# Fitting a Minibinder to Prefoldin Subunit Alpha

The surface covered on prefoldin subunit alpha from Sulfolobaceae centers on a largely hydrophobic loop, with an exposed strand edge on one side and helices rich in charged residues on the other. A 94-residue minibinder rests its first helix against the helical face, surrounds the loop with nonpolar side chains, and pairs a short strand with the exposed edge.

Target sequence: MSQGQGGITLDELIAQADYLKRYIDSLQRTQLELLESINSIDSAKQAIETMKSGNKEMLVFIDRKGYLLAKVGGIIGDKVTVHLGLSYYAEVDLDSAIKILDKRKDEISKAAQDLNNELQKAASTYNQIVDILNQIQQAAARRQQGE

Starting binder: SDEEEMLELIKEIRKLIRKAGKLSPDYGDDDDDDDEILGIIAAMNGTPEERKEAAKILKRLIELFERLSKIPGVNVIPVSGPGTLEDYYKKLLQ

A model of the two together, with the target as the first chain:
Amino acid sequence: MSQGQGGITLDELIAQADYLKRYIDSLQRTQLELLESINSIDSAKQAIETMKSGNKEMLVFIDRKGYLLAKVGGIIGDKVTVHLGLSYYAEVDLDSAIKILDKRKDEISKAAQDLNNELQKAASTYNQIVDILNQIQQAAARRQQGE
Amino acid sequence: SDEEEMLELIKEIRKLIRKAGKLSPDYGDDDDDDDEILGIIAAMNGTPEERKEAAKILKRLIELFERLSKIPGVNVIPVSGPGTLEDYYKKLLQ
Repeated sequence: MSQGQGGITLDELIAQADYLKRYIDSLQRTQLELLESINSIDSAKQAIETMKSGNKEMLVFIDRKGYLLAKVGGIIGDKVTVHLGLSYYAEVDLDSAIKILDKRKDEISKAAQDLNNELQKAASTYNQIVDILNQIQQAAARRQQGE
Repeated sequence: SDEEEMLELIKEIRKLIRKAGKLSPDYGDDDDDDDEILGIIAAMNGTPEERKEAAKILKRLIELFERLSKIPGVNVIPVSGPGTLEDYYKKLLQ
């Protein structure tokens, strides 16, 4: 027999557990996106370091999904164009581009840390609710057996 | 230094861009590839208070991008797309 304590019902606990599971799944998907962004920034920084070391052949993506790549022999000039957001870009020298990318990586890394802390909190709360539900289920099972 | 000023301006710009994205209640739910302009678009269809907040953010961003463009060695480029920040700001004032 399940019994609510302090005004919370079994149905409310089940709904809260379901909500938290979906919330955790959403946070995990966002975590993967942040990690991919960090990897993309690291790749961009490595490309800049290659540019600084001389005109070397490299394959560059023409489209975001990589259905078409082109082989290039280097950059024209001494500047690159770095995304700032809202379709705005900054054309700057290579060293400045690295510093801008580093700041963007710091921003994403802080977001990833905050997300991981939120995941830990949500998982802890979820586990507490599941433990309560298991206790209610066990109490119901013993009543059925001993009665 | 010019470099330190550039980095501080970009930091402030990034903070406001994130704030703009949060104007959409759905930002961060299923918008992994959407840019922050969707928050501005959502606010355009919102309450007068939401439109006013969006207008404040856009006005400040326009000012910050202008200051960034005045730093020697920095060329700020708005790439063609659905609209410029000034276009959205004007629509919010109507």

All structures and effects described here come from computational prediction rather than measurement. Each mutant is made from the template, the best design so far, and its edits carry forward only if predicted binding improves.

## 1. Glu36Asp + Phe65Leu

The Glu36Asp + Phe65Leu mutant is predicted to bind about as strongly as the template. Both side chains shorten. Asp36 only grazes target Leu86, where glutamate packs, and Leu65 keeps target Tyr88 but no longer reaches target Leu84. The lost packing seems dispensable.

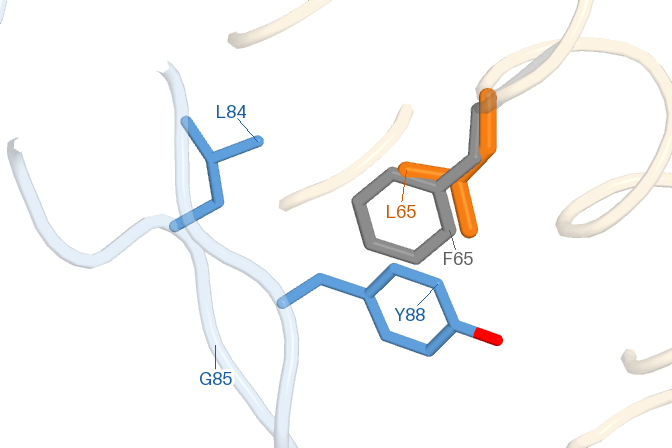
Phe65Leu, with the old side chain gray, the new one orange, and target Leu84, Gly85 and Tyr88 blue. The close-ups each come from a single predicted structure, whose polar contacts are dashed; the discussion ignores those that don't recur across predictions.

## 2. Glu36Arg + Phe65His

For Glu36Arg + Phe65His, the predicted strength of binding shrinks. Packing on target Leu86 and Leu84 recedes just as in mutant 1, so these losses do not explain the difference. Polar histidine may suit the hydrophobic site poorly, though Arg36 could also contribute.

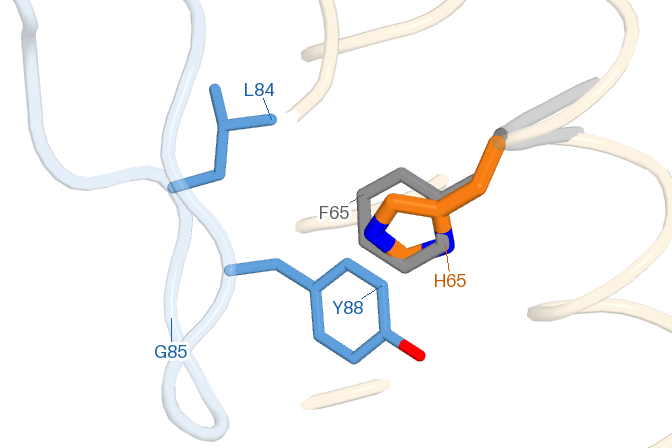
Phe65His beside target Leu84, Gly85 and Tyr88.

## 3. Phe65Met + Ile77Arg

With Phe65Met + Ile77Arg, the modelled hold on the target is neither tighter nor looser. Flexible, nonpolar methionine preserves the packing against target Leu84 and Tyr88. Arg77 keeps the backbone hydrogen bond to target Tyr89 and adds a salt bridge to target Glu91, without evident net benefit.

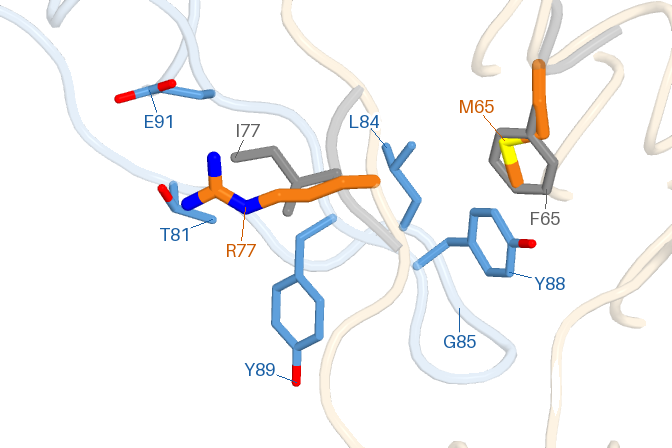
Phe65Met + Ile77Arg with target Leu84, Tyr88, Tyr89 and Glu91.

## 4. Phe65Arg + Pro78Ile

The binder bearing Phe65Arg + Pro78Ile is predicted to engage the target far less tightly than the template does. Ile78 rests on target Tyr88 as proline does, while Arg65 keeps that tyrosine and loses target Leu84. Placing a charge among hydrophobic groups is the likely cost, although the edits are not separated.

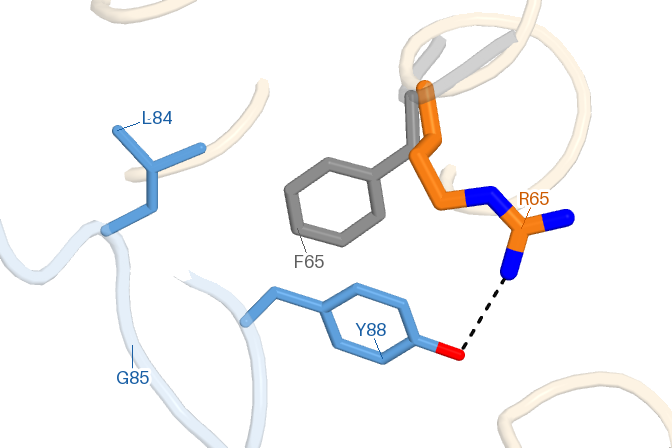
Phe65Arg beside target Leu84, Gly85 and Tyr88.

## 5. Asp29Phe + Pro78His

The binder is altered by Asp29Phe + Pro78His, and its computed grip tightens. In a binder loop, Asp29 only skims target Ser26, whereas Phe29 lightly touches target Thr30, Leu34 and Ala111. In the binder's strand, His78 retains target Tyr88 and adds target Ser87.

Neighboring residues also shift. Binder Asp31 gains a salt bridge to target Arg104, binder Asp33 hydrogen-bonds to target His83, and binder Asp32 escapes the like charge of target Glu33. This rearrangement may matter as much as either new side chain. Both edits enter the template.

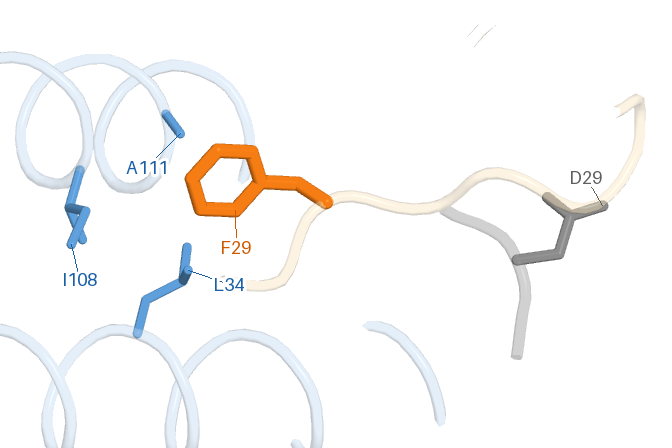
Asp29Phe near target Leu34, Ile108 and Ala111, with the old binder superimposed on the new pose.

## 6. Ile17Val + Phe65Leu

The Ile17Val + Phe65Leu mutant is expected to bind about as strongly as the template. Val17, in the first helix, keeps target Leu86 but loses target Gly85, and Leu65 again loses target Leu84. Binder Glu36 and Leu85 gain packing on target Leu86, perhaps compensating.

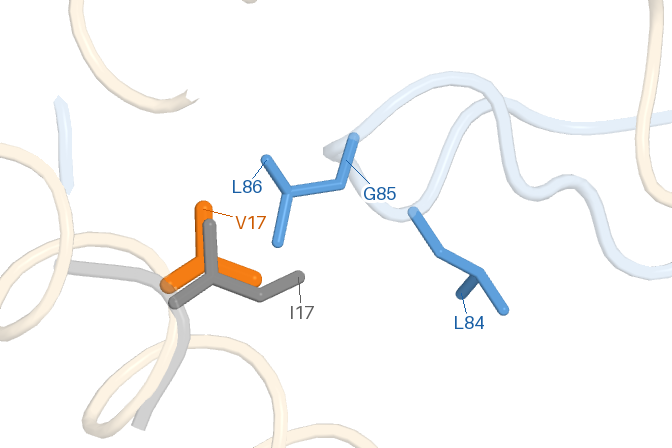
Ile17Val beside target Leu84, Gly85 and Leu86.

## 7. Asp30Tyr + Val79Leu

For Asp30Tyr + Val79Leu, the predicted strength of binding grows. Binder Asp30 lies near the like charge of target Glu33, while the neutral tyrosine packs against target Leu34. Neighboring Phe29 gains contact with target Glu118. Leu79, like valine, shares a backbone hydrogen bond with target Ser87 and leans on target Tyr89. Trading repulsion for packing plausibly explains the gain, though Leu79 may help. Both edits join the template.

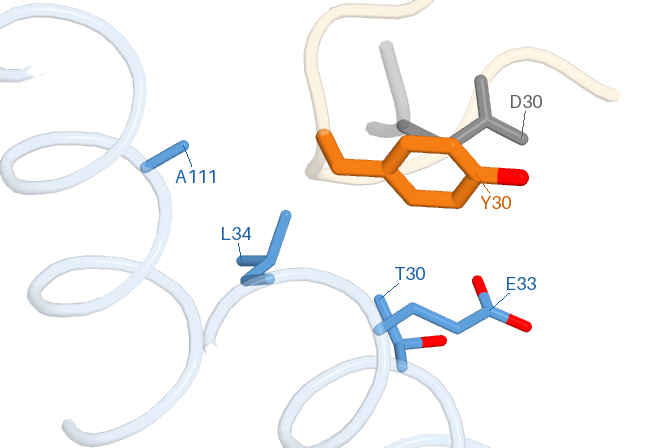
Asp30Tyr among target Thr30, Glu33, Leu34 and Ala111.

## 8. Ile17Val + Asn75Arg

Ile17Val + Asn75Arg leaves the modelled hold about where it is. Val17 again loses target Gly85. Arg75 maintains strand pairing with target Glu91 and exchanges a side-chain hydrogen bond for packing and a salt bridge. As in mutant 3, pairing a charge with this glutamate brings no apparent advantage, perhaps because water competes for it.

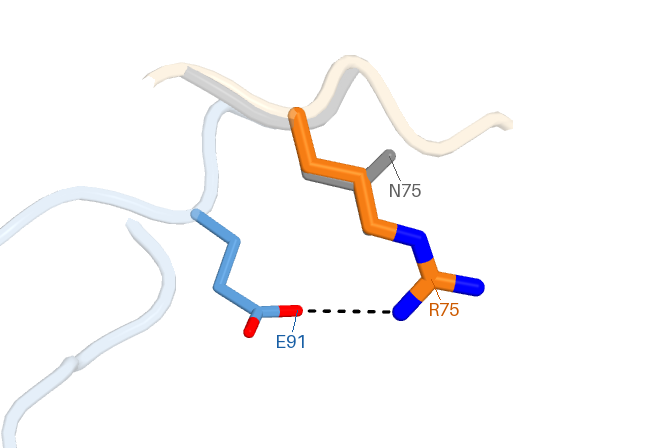
Asn75Arg opposite target Glu91.

## 9. Arg14Pro + Tyr30Trp

The binder bearing Arg14Pro + Tyr30Trp is predicted to engage the target less tightly than the template does. Binder Arg14 hydrogen-bonds to the backbone of target Leu84 and forms a salt bridge with target Glu107. Proline does neither and may distort the first helix. Trp30 only brushes target Leu34, where tyrosine packs, so either edit could be responsible.

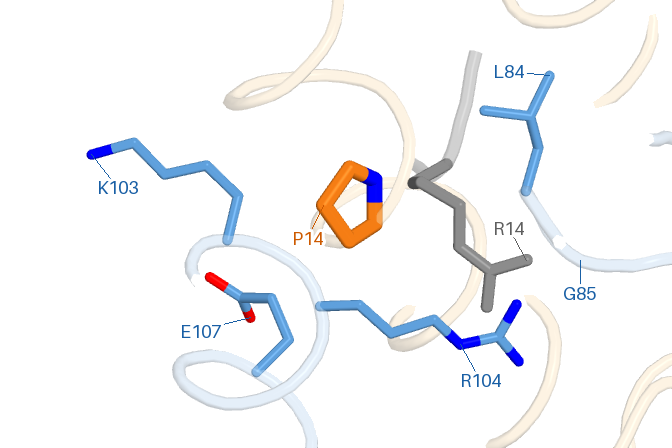
Arg14Pro with target Leu84, Lys103, Arg104 and Glu107.

## 10. Ile17Val + Phe65Leu

Repeated on the updated template, Ile17Val + Phe65Leu is predicted to bind about as strongly as that template. Val17 now retains target Gly85 and Leu86, while Leu65 keeps only target Tyr88. Smaller hydrophobic side chains again appear adequate.

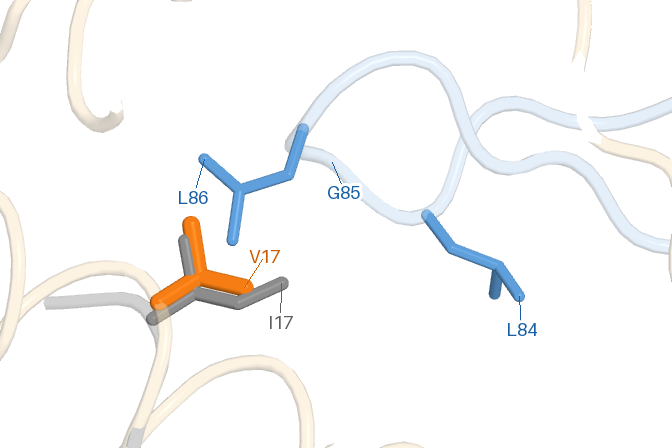
Ile17Val next to target Leu84, Gly85 and Leu86.

## 11. Phe29Asn + Phe65Asp

For Phe29Asn + Phe65Asp, the predicted strength of binding falls sharply. In the template, Phe29 lies against target Leu27, Asp114, Leu115 and Glu118, and Phe65 against target Leu84 and Tyr88. The mutant cannot be placed reliably on the target, so its contacts are unknown. Replacing both rings with small polar groups probably undermines separate patches at once.

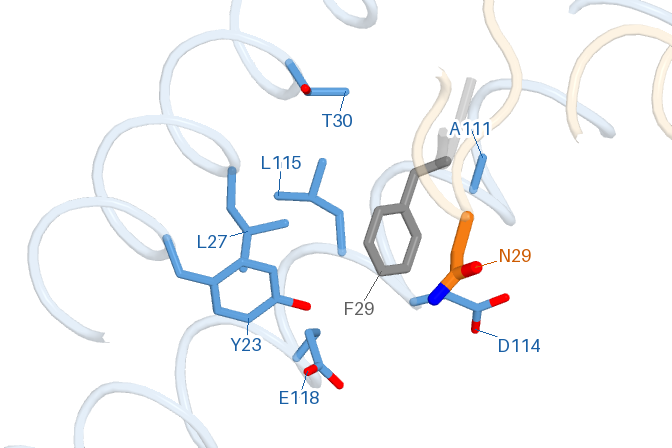
Phe29Asn with target Leu27, Asp114, Leu115 and Glu118.

## 12. Arg18Lys + Leu79Lys

With Arg18Lys + Leu79Lys, the computed hold is essentially unchanged. Lys18 conserves the first helix's salt bridge from this position to target Glu107. Lys79 keeps the backbone bond to target Ser87 and the packing on target Tyr89, presumably through its hydrocarbon stem.

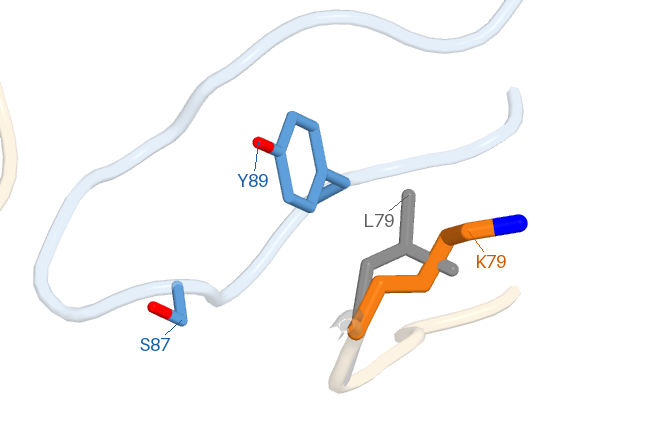
Leu79Lys beside target Ser87 and Tyr89.

## 13. Arg14Glu + Gly81Met

The binder carrying Arg14Glu + Gly81Met is expected to engage the target less tightly than the template does. Glu14 forms a salt bridge with target Arg104 but gives up arginine's links to target Leu84 and Glu107. Binder Arg18 also loses that glutamate, although binder Lys11 picks it up. Loop residue Met81, like glycine, scarcely meets target Ser87, making the charge reversal the likelier cause.

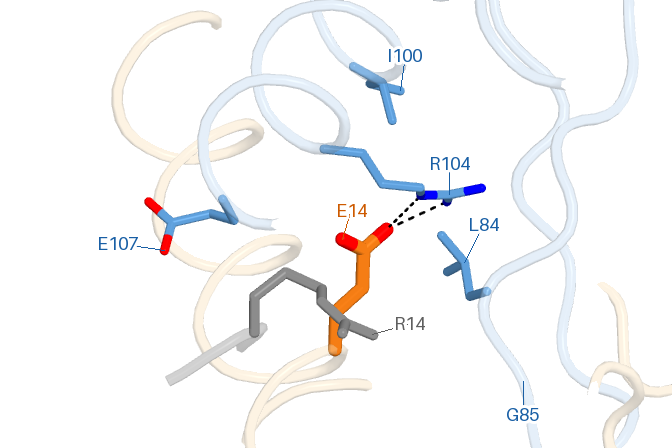
Arg14Glu with target Leu84, Arg104 and Glu107.

## 14. Leu68Ile + Leu85Phe

The binder is altered by Leu68Ile + Leu85Phe, and its predicted grip loosens. In the third helix, Ile68 loses a glancing contact with target Leu84. In the fourth, Phe85 keeps target Tyr88 and adds target Leu86. Elsewhere, binder Gly73 loses its hydrogen bond to target Lys79, and binder Ile77 its packing on target Glu91, suggesting that the new shapes disturb the fit around the strand.

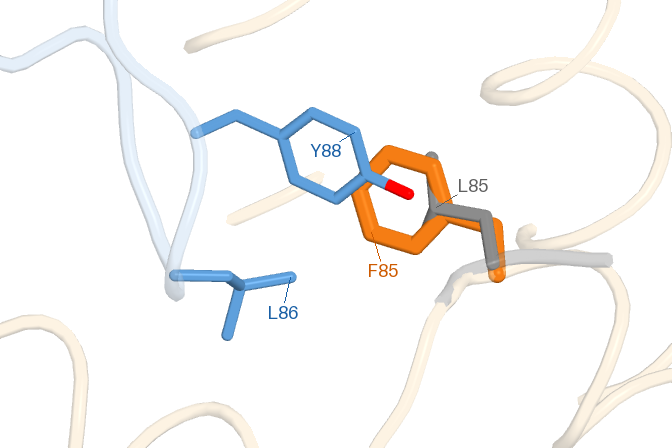
Leu85Phe beside target Leu86 and Tyr88.

## 15. Arg18Tyr + Gly73Ser

The Arg18Tyr + Gly73Ser mutant is predicted to bind less strongly than the template. Tyr18 forfeits the salt bridge to target Glu107 and finds no lasting partner. Ser73 loses the backbone hydrogen bond to target Lys79, possibly because this binder loop relies on glycine's flexibility. Either loss could matter.

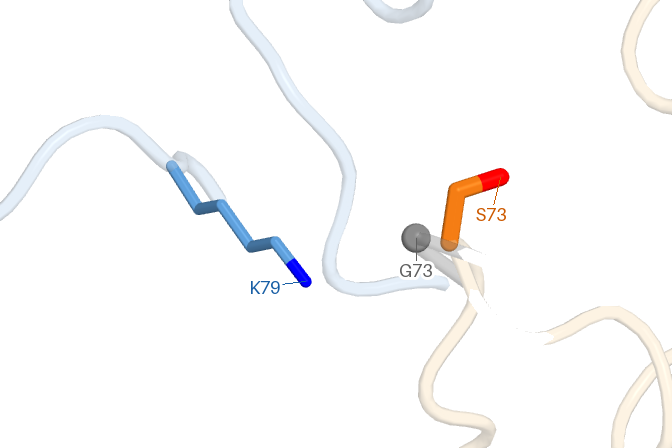
Gly73Ser near target Lys79.

## What the target wants

The best design is mutant 7, carrying Asp29Phe + Asp30Tyr + Pro78His + Val79Leu. It is predicted to bind far better than the starting binder, with a confidently modelled interface.

Final binder: SDEEEMLELIKEIRKLIRKAGKLSPDYGFYDDDDDEILGIIAAMNGTPEERKEAAKILKRLIELFERLSKIPGVNVIHLSGPGTLEDYYKKLLQ

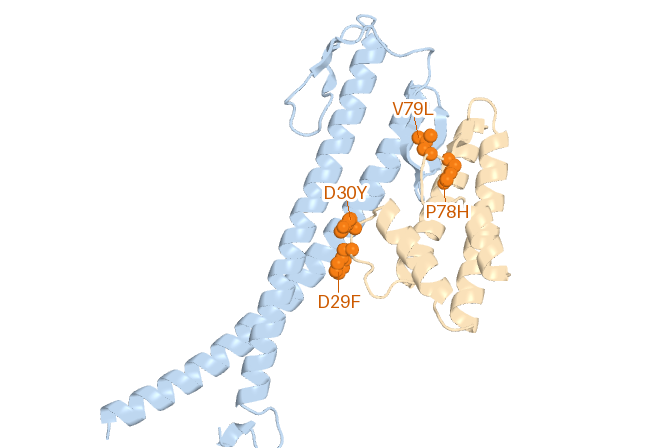
The final complex, with the target pale blue, the binder pale orange, and side chains that differ from the start as orange spheres.

Because the edits come in pairs, preferences at single positions are inferences. The predictions favor phenylalanine and tyrosine over aspartate at binder positions 29 and 30, where the rings meet leucines on the target's helices. They favor arginine at 14, reaching target Leu84 and Glu107, and a positive side chain at 18 for the same glutamate. Against the target's loop they favor nonpolar residues: isoleucine or valine at 17, and phenylalanine, leucine or methionine at 65.

Binder positions 75, 77 and 79 pair with the target's edge through their backbones and tolerate long, positively charged side chains. The predictions argue against polar or charged residues at 65, proline or glutamate at 14, and tyrosine at 18, and they support leaving binder Leu68, Gly73 and Leu85 as they are.